# Designing a minibinder against DhaL

The target is the dihydroxyacetone kinase subunit DhaL from a Sebaldella species, or possibly one domain of it: MNEINETFLELLEKISDAIIENESMLTELDRKIGDSDHGINMKRGFEAVKKEIDTYKDIPISDILTKCAMTLITNVGGASGPLYGTAFMKAGMELKGKSNEEVLQNEVLYEAFSAAVKGVKDRGKAEIGDKTMIDVLEPVMEEFGKFQNCKDKRQIMEHLEEVGREKLEYTKMIAAKKGRASYLGERSIGTEDPGACSSYIILKTIKDNLK

The starting minibinder has 74 residues: MSRKKLERKFRKIDRIIDKYEDESSEDVRPMLPFVMNNKDKLTDKQLRRMYDFIVDLAKEDLGIDIEEELEEAD

Co-folded model of the target and the binder:
Amino acid sequence: MNEINETFLELLEKISDAIIENESMLTELDRKIGDSDHGINMKRGFEAVKKEIDTYKDIPISDILTKCAMTLITNVGGASGPLYGTAFMKAGMELKGKSNEEVLQNEVLYEAFSAAVKGVKDRGKAEIGDKTMIDVLEPVMEEFGKFQNCKDKRQIMEHLEEVGREKLEYTKMIAAKKGRASYLGERSIGTEDPGACSSYIILKTIKDNLK
Amino acid sequence: MSRKKLERKFRKIDRIIDKYEDESSEDVRPMLPFVMNNKDKLTDKQLRRMYDFIVDLAKEDLGIDIEEELEEAD
Repeated sequence: MNEINETFLELLEKISDAIIENESMLTELDRKIGDSDHGINMKRGFEAVKKEIDTYKDIPISDILTKCAMTLITNVGGASGPLYGTAFMKAGMELKGKSNEEVLQNEVLYEAFSAAVKGVKDRGKAEIGDKTMIDVLEPVMEEFGKFQNCKDKRQIMEHLEEVGREKLEYTKMIAAKKGRASYLGERSIGTEDPGACSSYIILKTIKDNLK
Repeated sequence: MSRKKLERKFRKIDRIIDKYEDESSEDVRPMLPFVMNNKDKLTDKQLRRMYDFIVDLAKEDLGIDIEEELEEAD
């Protein structure tokens, strides 16, 4: 197995573990402004991904991402299933035909991440300020765009994690305009958005587990 | 909807997508073999989630109303 693929699968397992470990916290956020199941749904999805990781050892990273997408679509449930499924599927399709060495290039990763963000925005009909995962993902994607000449992946990810944390905190300060939380209006203020939080956990895990 | 009816819809979707040979259909194409190759492992609820996703994706990305096409194919 290629070392780049092995590293990617180890990261995918770490991401899965982080989501599973944070089930109770994500569900508690969702209890306050949603239907109390975001953490449960996300745990179910990433448990299924984790069970399949061994089957990914000899396939391209693009295929790993699209297979993850389909597993998340079928297992996560709620609005998060299609949204995370779209993110992984669009990223995977953007990497189709890329070698493992190309996948490491910042420009290639940026295009894949941009495709994921665009897909989530289109499917969720969300914009910045709507109190969704987009409030983390889009600013992080835009900041990554500024680092295309930086080769220090750790420096990049430390900066992106800081941006993601700040933007997650900001979701606490705004009223939801999408999803079930929108029925609360201003009563949704004071709680971080669960989908933004799960997106931030993924970002932080990538930062914490760089080699 | 019965599981057998849903499985027939997936096969019909494959033929509908084949009519639209453009690059946008590549987002949908991997999903059909995934369903058919894994159907014994998927619950009825999981199959329905994939069906709903494909219908929404086709409308959003391809401008195809899968459910309308399926009704006209009756």

The site is mostly helical. Target M70, I73, P82, M89 and M93 offer nonpolar surface, alongside polar T74, N75 and T86 and positively charged R44, K90, K96, R123 and K125. The binder faces them with helices 2 and 3.

All structures and effects here are computed, not measured, and rest on a model's assessment of the predicted interface. Each trial alters the parent sequence, meaning the best binder so far. Residues belong to the binder unless marked as the target's.

## 1. Q46K, R49S and L57F

In helix 3, Q46 hydrogen-bonds to target N75, R49 to the backbone of target T74, and L57 grazes target R123. What do Q46K, R49S and L57F do?

The predicted effect is negative. K46 keeps the hydrogen bond and F57 meets target K90, but S49 only brushes target I73. Serine is probably too short to replace arginine, though simultaneous substitutions obscure the cause.

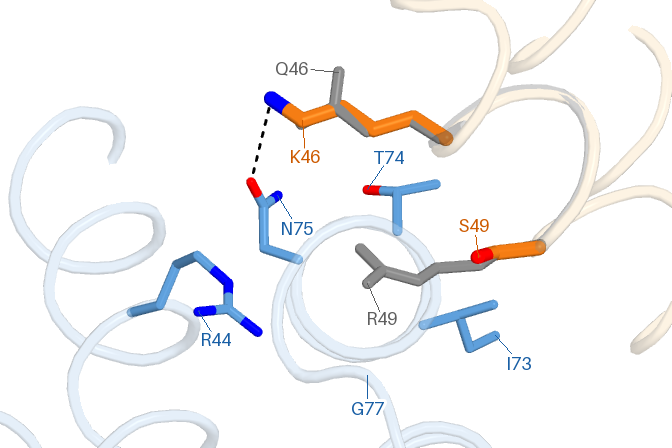
R49S and Q46K near target I73, T74 and N75, with old side chains gray, new ones orange and target residues blue. Dashes in these pictures mark polar contacts in a single prediction; a bond that most other predictions lack is treated as absent in the text.

## 2. F34W, F53L and L57I

F34 in helix 2 rests on target M70. In helix 3, F53 lies against target I73, P82 and R123, while L57 makes little contact. How do F34W, F53L and L57I fare?

Computed binding goes down sharply. The binder cannot be placed reliably, so there are no new contacts to explain the drop.

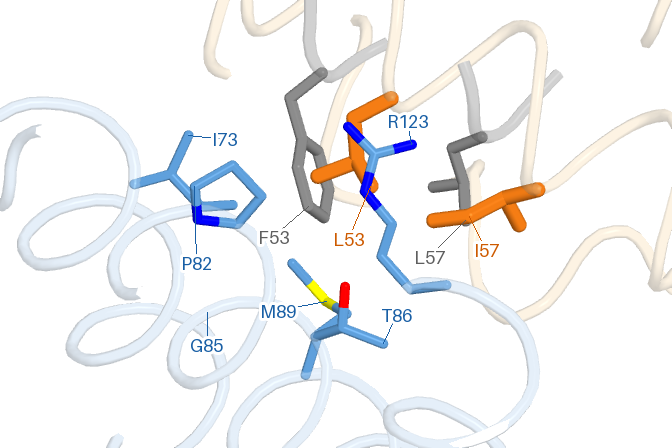
F53L and L57I with target I73, P82 and R123.

## 3. M31I, R49Q and D61W

M31 in helix 2 touches target M70 and M89, R49 holds target T74, and D61 in helix 3 forms a salt bridge with target K90. What follows from M31I, R49Q and D61W?

Predicted affinity decreases greatly. I31 loses target M70, Q49 lacks the backbone hydrogen bond, and W61 trades its salt bridge for packing against target T86, K90 and G119. The added surface apparently cannot repay those losses.

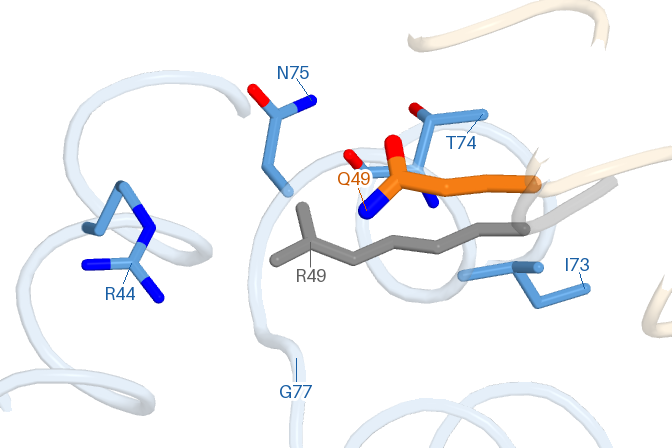
R49Q beside target R44, T74 and N75.

## 4. L57F and E60L

L57 skims target R123, and E60, a turn further along helix 3, pairs with target K125. What happens with L57F and E60L?

Computed binding goes up, and this becomes the parent sequence. F57 reaches target M93 and L60 lies against target R123, while D27 gains target M93 and F53 gains target T86. Broader packing seems to outweigh the salt bridges lost to target K90, K96 and K125, although neither substitution can be credited alone.

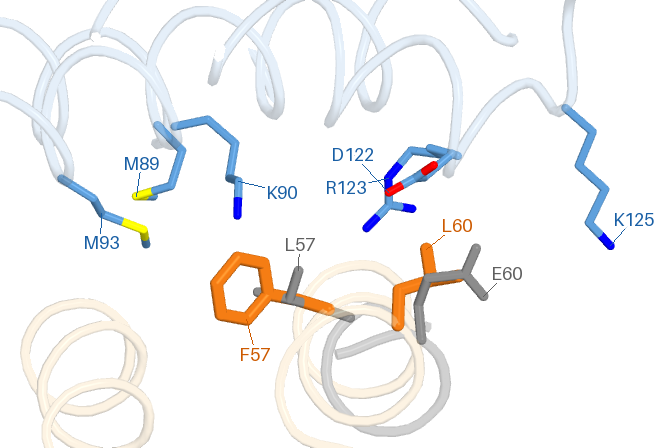
L57F and E60L among target K90, M93, R123 and K125.

## 5. D27L and F34V

On helix 2, D27 now touches target M93, and F34 sits against target M70. How does the interface respond to D27L and F34V?

The pair is predicted to be deleterious. Both positions keep their partners, but F57 leaves target M93. That loss may contribute, as may valine covering less of the methionine than a ring does.

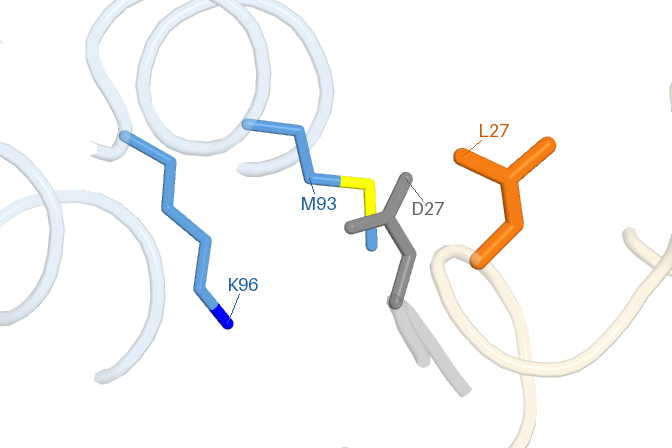
D27L beside target M93 and K96.

## 6. I17M, F34W and K39L

F34 contacts target M70, whereas I17 in helix 1 and K39 in helix 2 have no lasting target partner. What do I17M, F34W and K39L bring?

The predicted effect is positive, and all three enter the parent sequence. W34 spans target M70 and T74, while M17 and L39 stay out of steady contact. The larger ring is the likeliest explanation, but effects within the binder cannot be excluded.

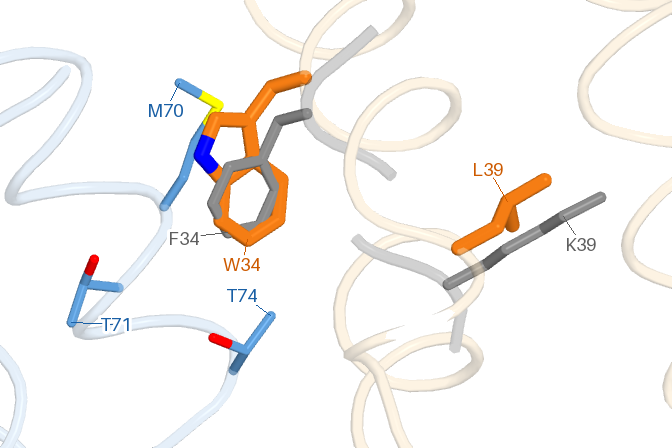
F34W and K39L with target M70, T71 and T74.

## 7. R49N and D56H

R49 bonds to target T74 despite the like charge of nearby target R44, and D56 in helix 3 pairs with target R123. What comes of R49N and D56H?

Predicted affinity decreases. N49 scarcely reaches target I73 and T74, H56 meets target R123 without a salt bridge, and F53 loses a backbone hydrogen bond with that arginine. These polar interactions probably matter more than relieving the repulsion.

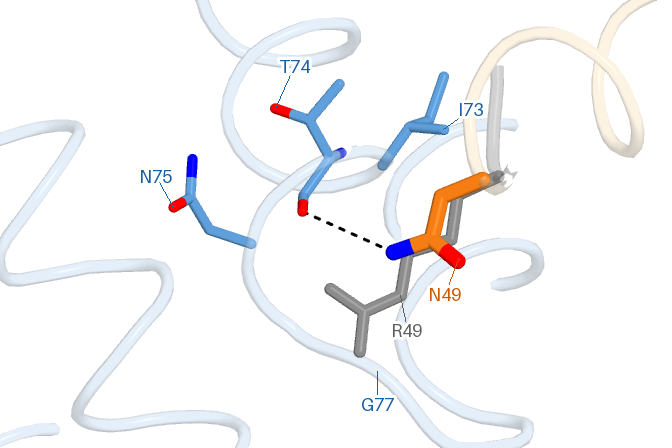
R49N near target I73, T74 and N75.

## 8. E26D, F57L and L60V

In the current parent sequence, E26 in helix 2 again pairs with target K96, F57 covers target K90 and M93, and L60 touches target R123. Where do E26D, F57L and L60V lead?

Computed binding goes down. D26 loses the salt bridge, L57 only grazes target R123, and V60 moves to target D122. Although D27 regains its bridge to target K90, the smaller side chains seem to lack the needed reach.

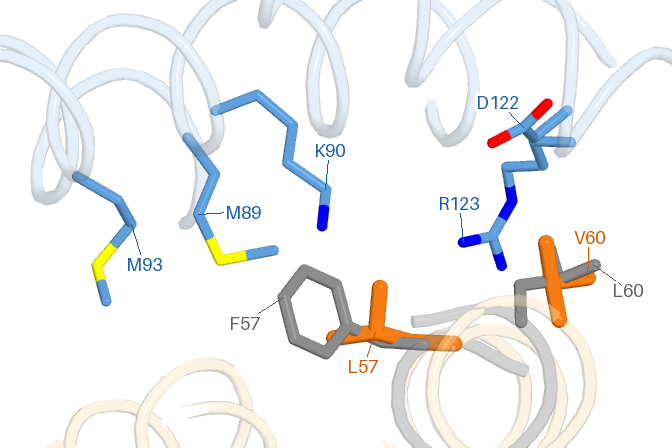
F57L and L60V with target K90, M93, D122 and R123.

## 9. E26M, D27N and D61L

E26 and D61 pair with target K96 and K90 respectively, and D27 touches target M93. What if E26M, D27N and D61L remove these charges?

The predicted effect is negative. N27 keeps its contact, but M26 has no stable partner and L61 only skims target K90 and D122. Losing acidic partners for the lysines is the likely cost.

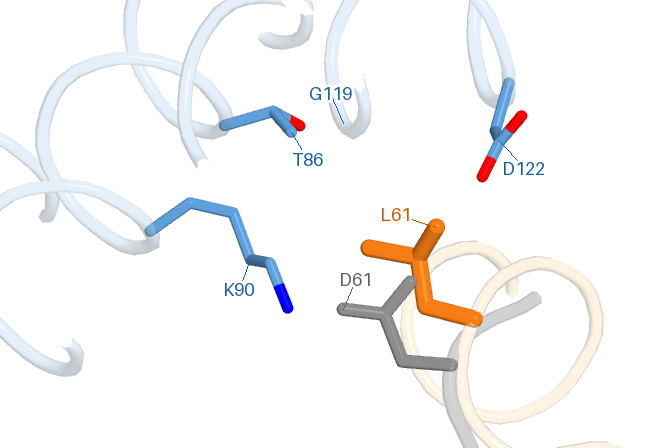
D61L near target T86, K90 and D122.

## 10. R49V, F53M and F57L

R49 holds target T74, F53 nestles among target I73, P82, G85, T86 and R123, and F57 covers target K90 and M93. How do R49V, F53M and F57L affect this row?

Predicted affinity decreases steeply. The binder shifts, with V49 taking over target I73, P82 and R123 and M53 lying against target I73 and M89. W34 loses target M70, and Q46 loses target T74 and N75. The original row probably helps keep helix 3 in register.

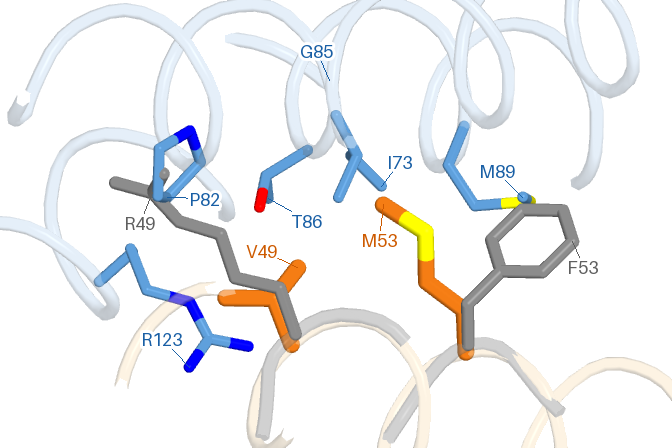
F53M and R49V near target I73, P82, M89 and R123, with the old binder overlaid on the new pose.

## 11. D27Y, R49E and F57A

D27 and F57 share target M93, while R49 bonds to target T74 close to target R44. What results from D27Y, R49E and F57A?

The combination is predicted to be deleterious. Y27 spreads over target M89, K90 and M93, but E49 and A57 hardly reach the surface, and no salt bridge to target R44 appears. The new ring apparently cannot compensate for weaker contact along helix 3.

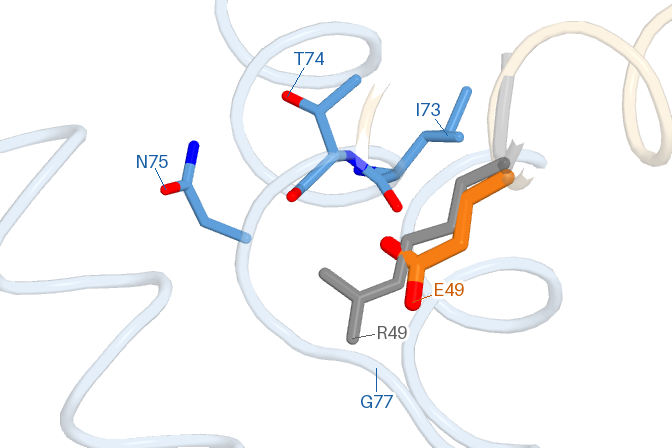
R49E near target I73, T74 and G77.

## 12. P30L and L60T

P30 in helix 2 brushes target M70, and L60 leans on target R123. What is the effect of P30L and L60T?

Computed binding stays about level, so the parent sequence stands. L30 meets target T66, T60 meets target D122, and D27 pairs with target K90. However, F53 loses target G85 and T86, and F57 loses target M93, so gains and losses may cancel.

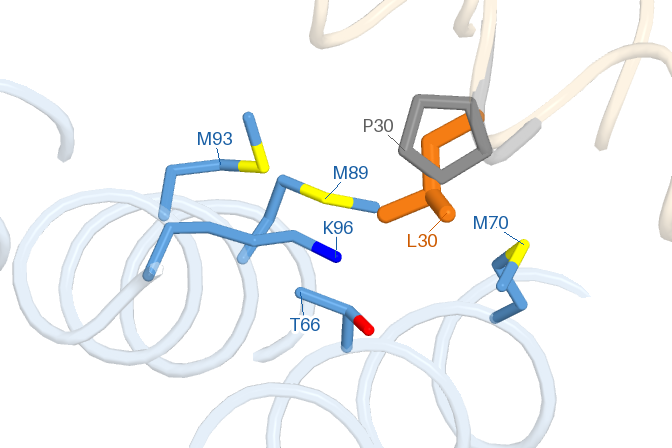
P30L with target T66, M70 and M93.

## 13. D27A and E71G

D27 touches target M93, while E71 in helix 4 has no regular target contact. How do D27A and E71G turn out?

They are predicted to be neutral and are not kept. A27 still touches target M93, G71 finds no partner, and F57 adds target M89. This suggests that position 27 needs no charge in this parent sequence.

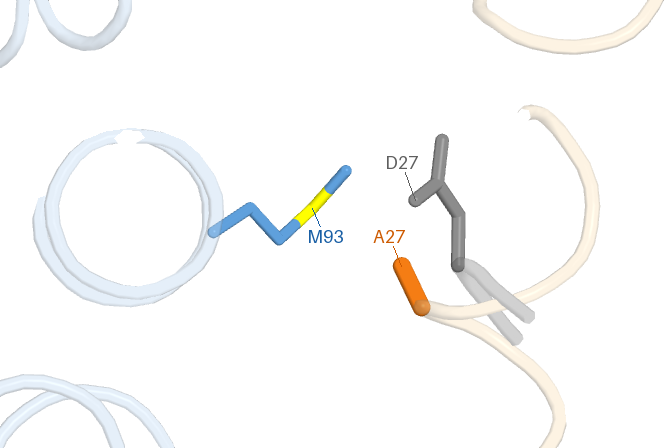
D27A beside target M93.

## 14. E26G and F53L

E26 pairs with target K96, and F53 fills the patch around target P82. What happens under E26G and F53L?

The predicted effect is strongly negative. G26 cannot form the salt bridge, and L53 keeps target I73 and R123 but loses target P82, G85 and T86. L60 also leaves target R123. Leucine probably underfills a patch suited to a broad, flat ring, though the lost bridge may contribute.

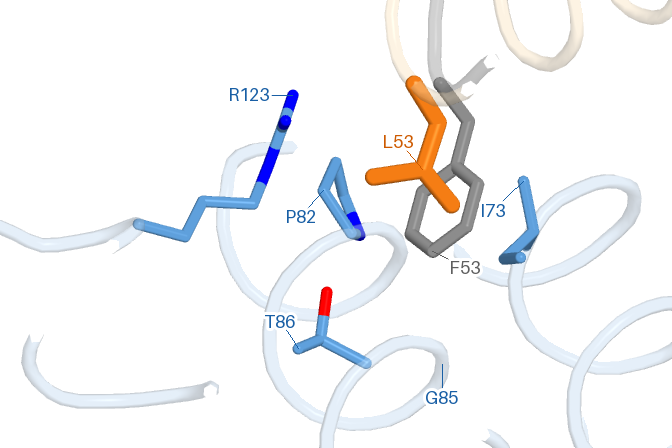
F53L among target I73, P82, G85, T86 and R123.

## 15. D56W and F57E

D56 pairs with target R123, and F57 lies over target K90 and M93. What if D56W and F57E reverse the order of acid and aromatic?

Predicted affinity decreases. W56 rests against target R123 and E57 forms salt bridges with target K90 and R123, while F53 loses target G85. Charge pairs, which must compete with water, seem a poor exchange for the ring at 57.

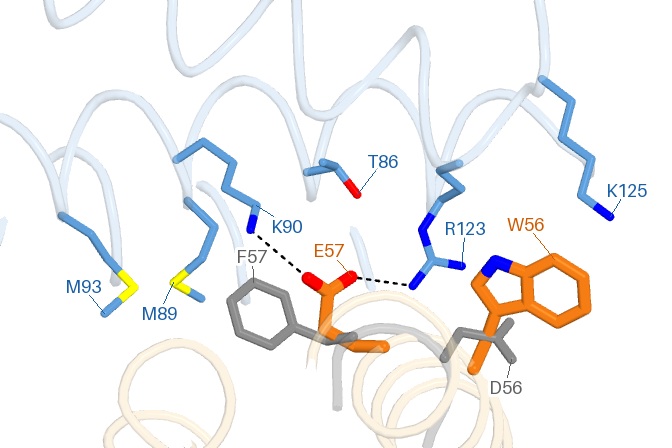
F57E and D56W with target K90, M93 and R123.

## 16. D27S and Q46F

D27 contacts target M93, and Q46 lies on target T74 while hydrogen-bonding to target N75. What do D27S and Q46F produce?

The pair is predicted to be highly deleterious. No dependable placement emerges, so contacts cannot explain it. Since position 27 tolerates alanine, suspicion falls on F46, which is bulky and cannot make glutamine's hydrogen bond.

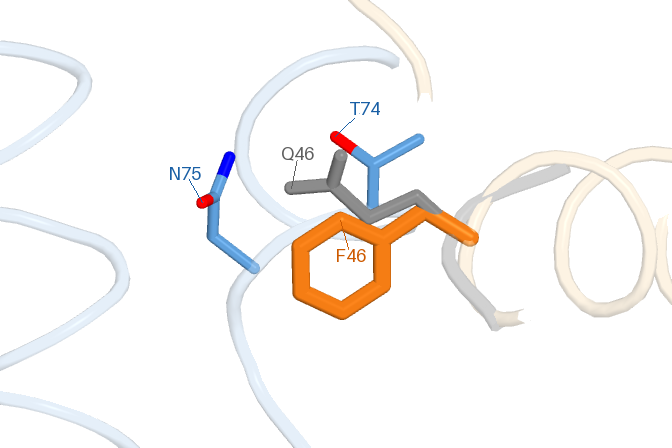
Q46F beside target T74 and N75.

## 17. Q46V and F53L

Q46 engages target T74 and N75, and F53 occupies the patch around target P82. How does the binder fare with Q46V and F53L?

Computed binding goes far down. V46 keeps target T74 but loses the hydrogen bond, and L53 again retains only target I73 and R123. W34 leaves target T74, and R49 switches to the backbone of target I73 and V76. The recurring drop with F53L points to the ring's importance, although that substitution is never tested alone.

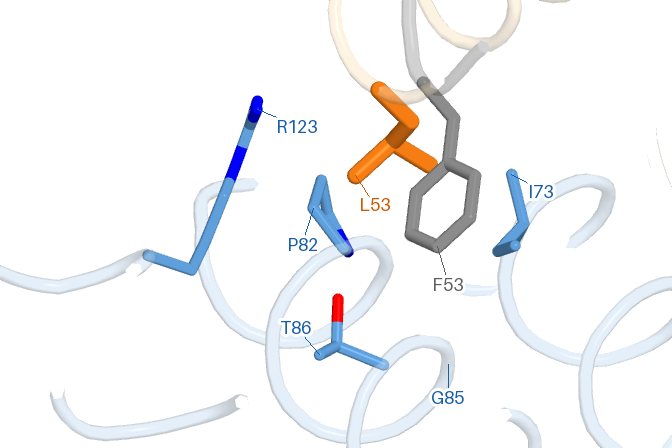
F53L with target I73, P82, G85, T86 and R123.

## What this target wants

The best design comes from trial 6 and carries I17M, F34W, K39L, L57F and E60L: MSRKKLERKFRKIDRIMDKYEDESSEDVRPMLPWVMNNLDKLTDKQLRRMYDFIVDFAKLDLGIDIEEELEEAD

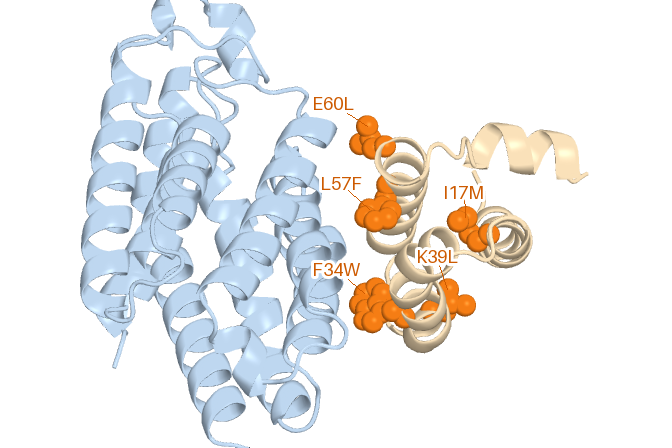
The final complex, with the target pale blue, the binder pale orange and side chains that differ from the start as orange spheres.

This design has a confidently modelled interface and higher predicted affinity than the start. Because substitutions always come in groups, preferences at single positions remain inferences.

The predictions favor a nonpolar core rich in aromatic rings: F53 in the patch formed by target I73, P82, G85, T86 and R123, F57 across target K90 and M93, and W34 over target M70 and T74. M31 and M50 add packing around target M70, as L42 does at target T74 and L60 at target R123.

Around that core, they favor long hydrogen-bonding side chains, Q46 for target N75 and R49 for the backbone of target T74, with acidic E26, D56 and D61 facing target K96, R123 and K90 respectively. Position 27 appears more forgiving. They disfavor replacing the rings at 53 and 57, shortening R49, putting nonpolar residues at 46, and stripping the acids at 26 and 61.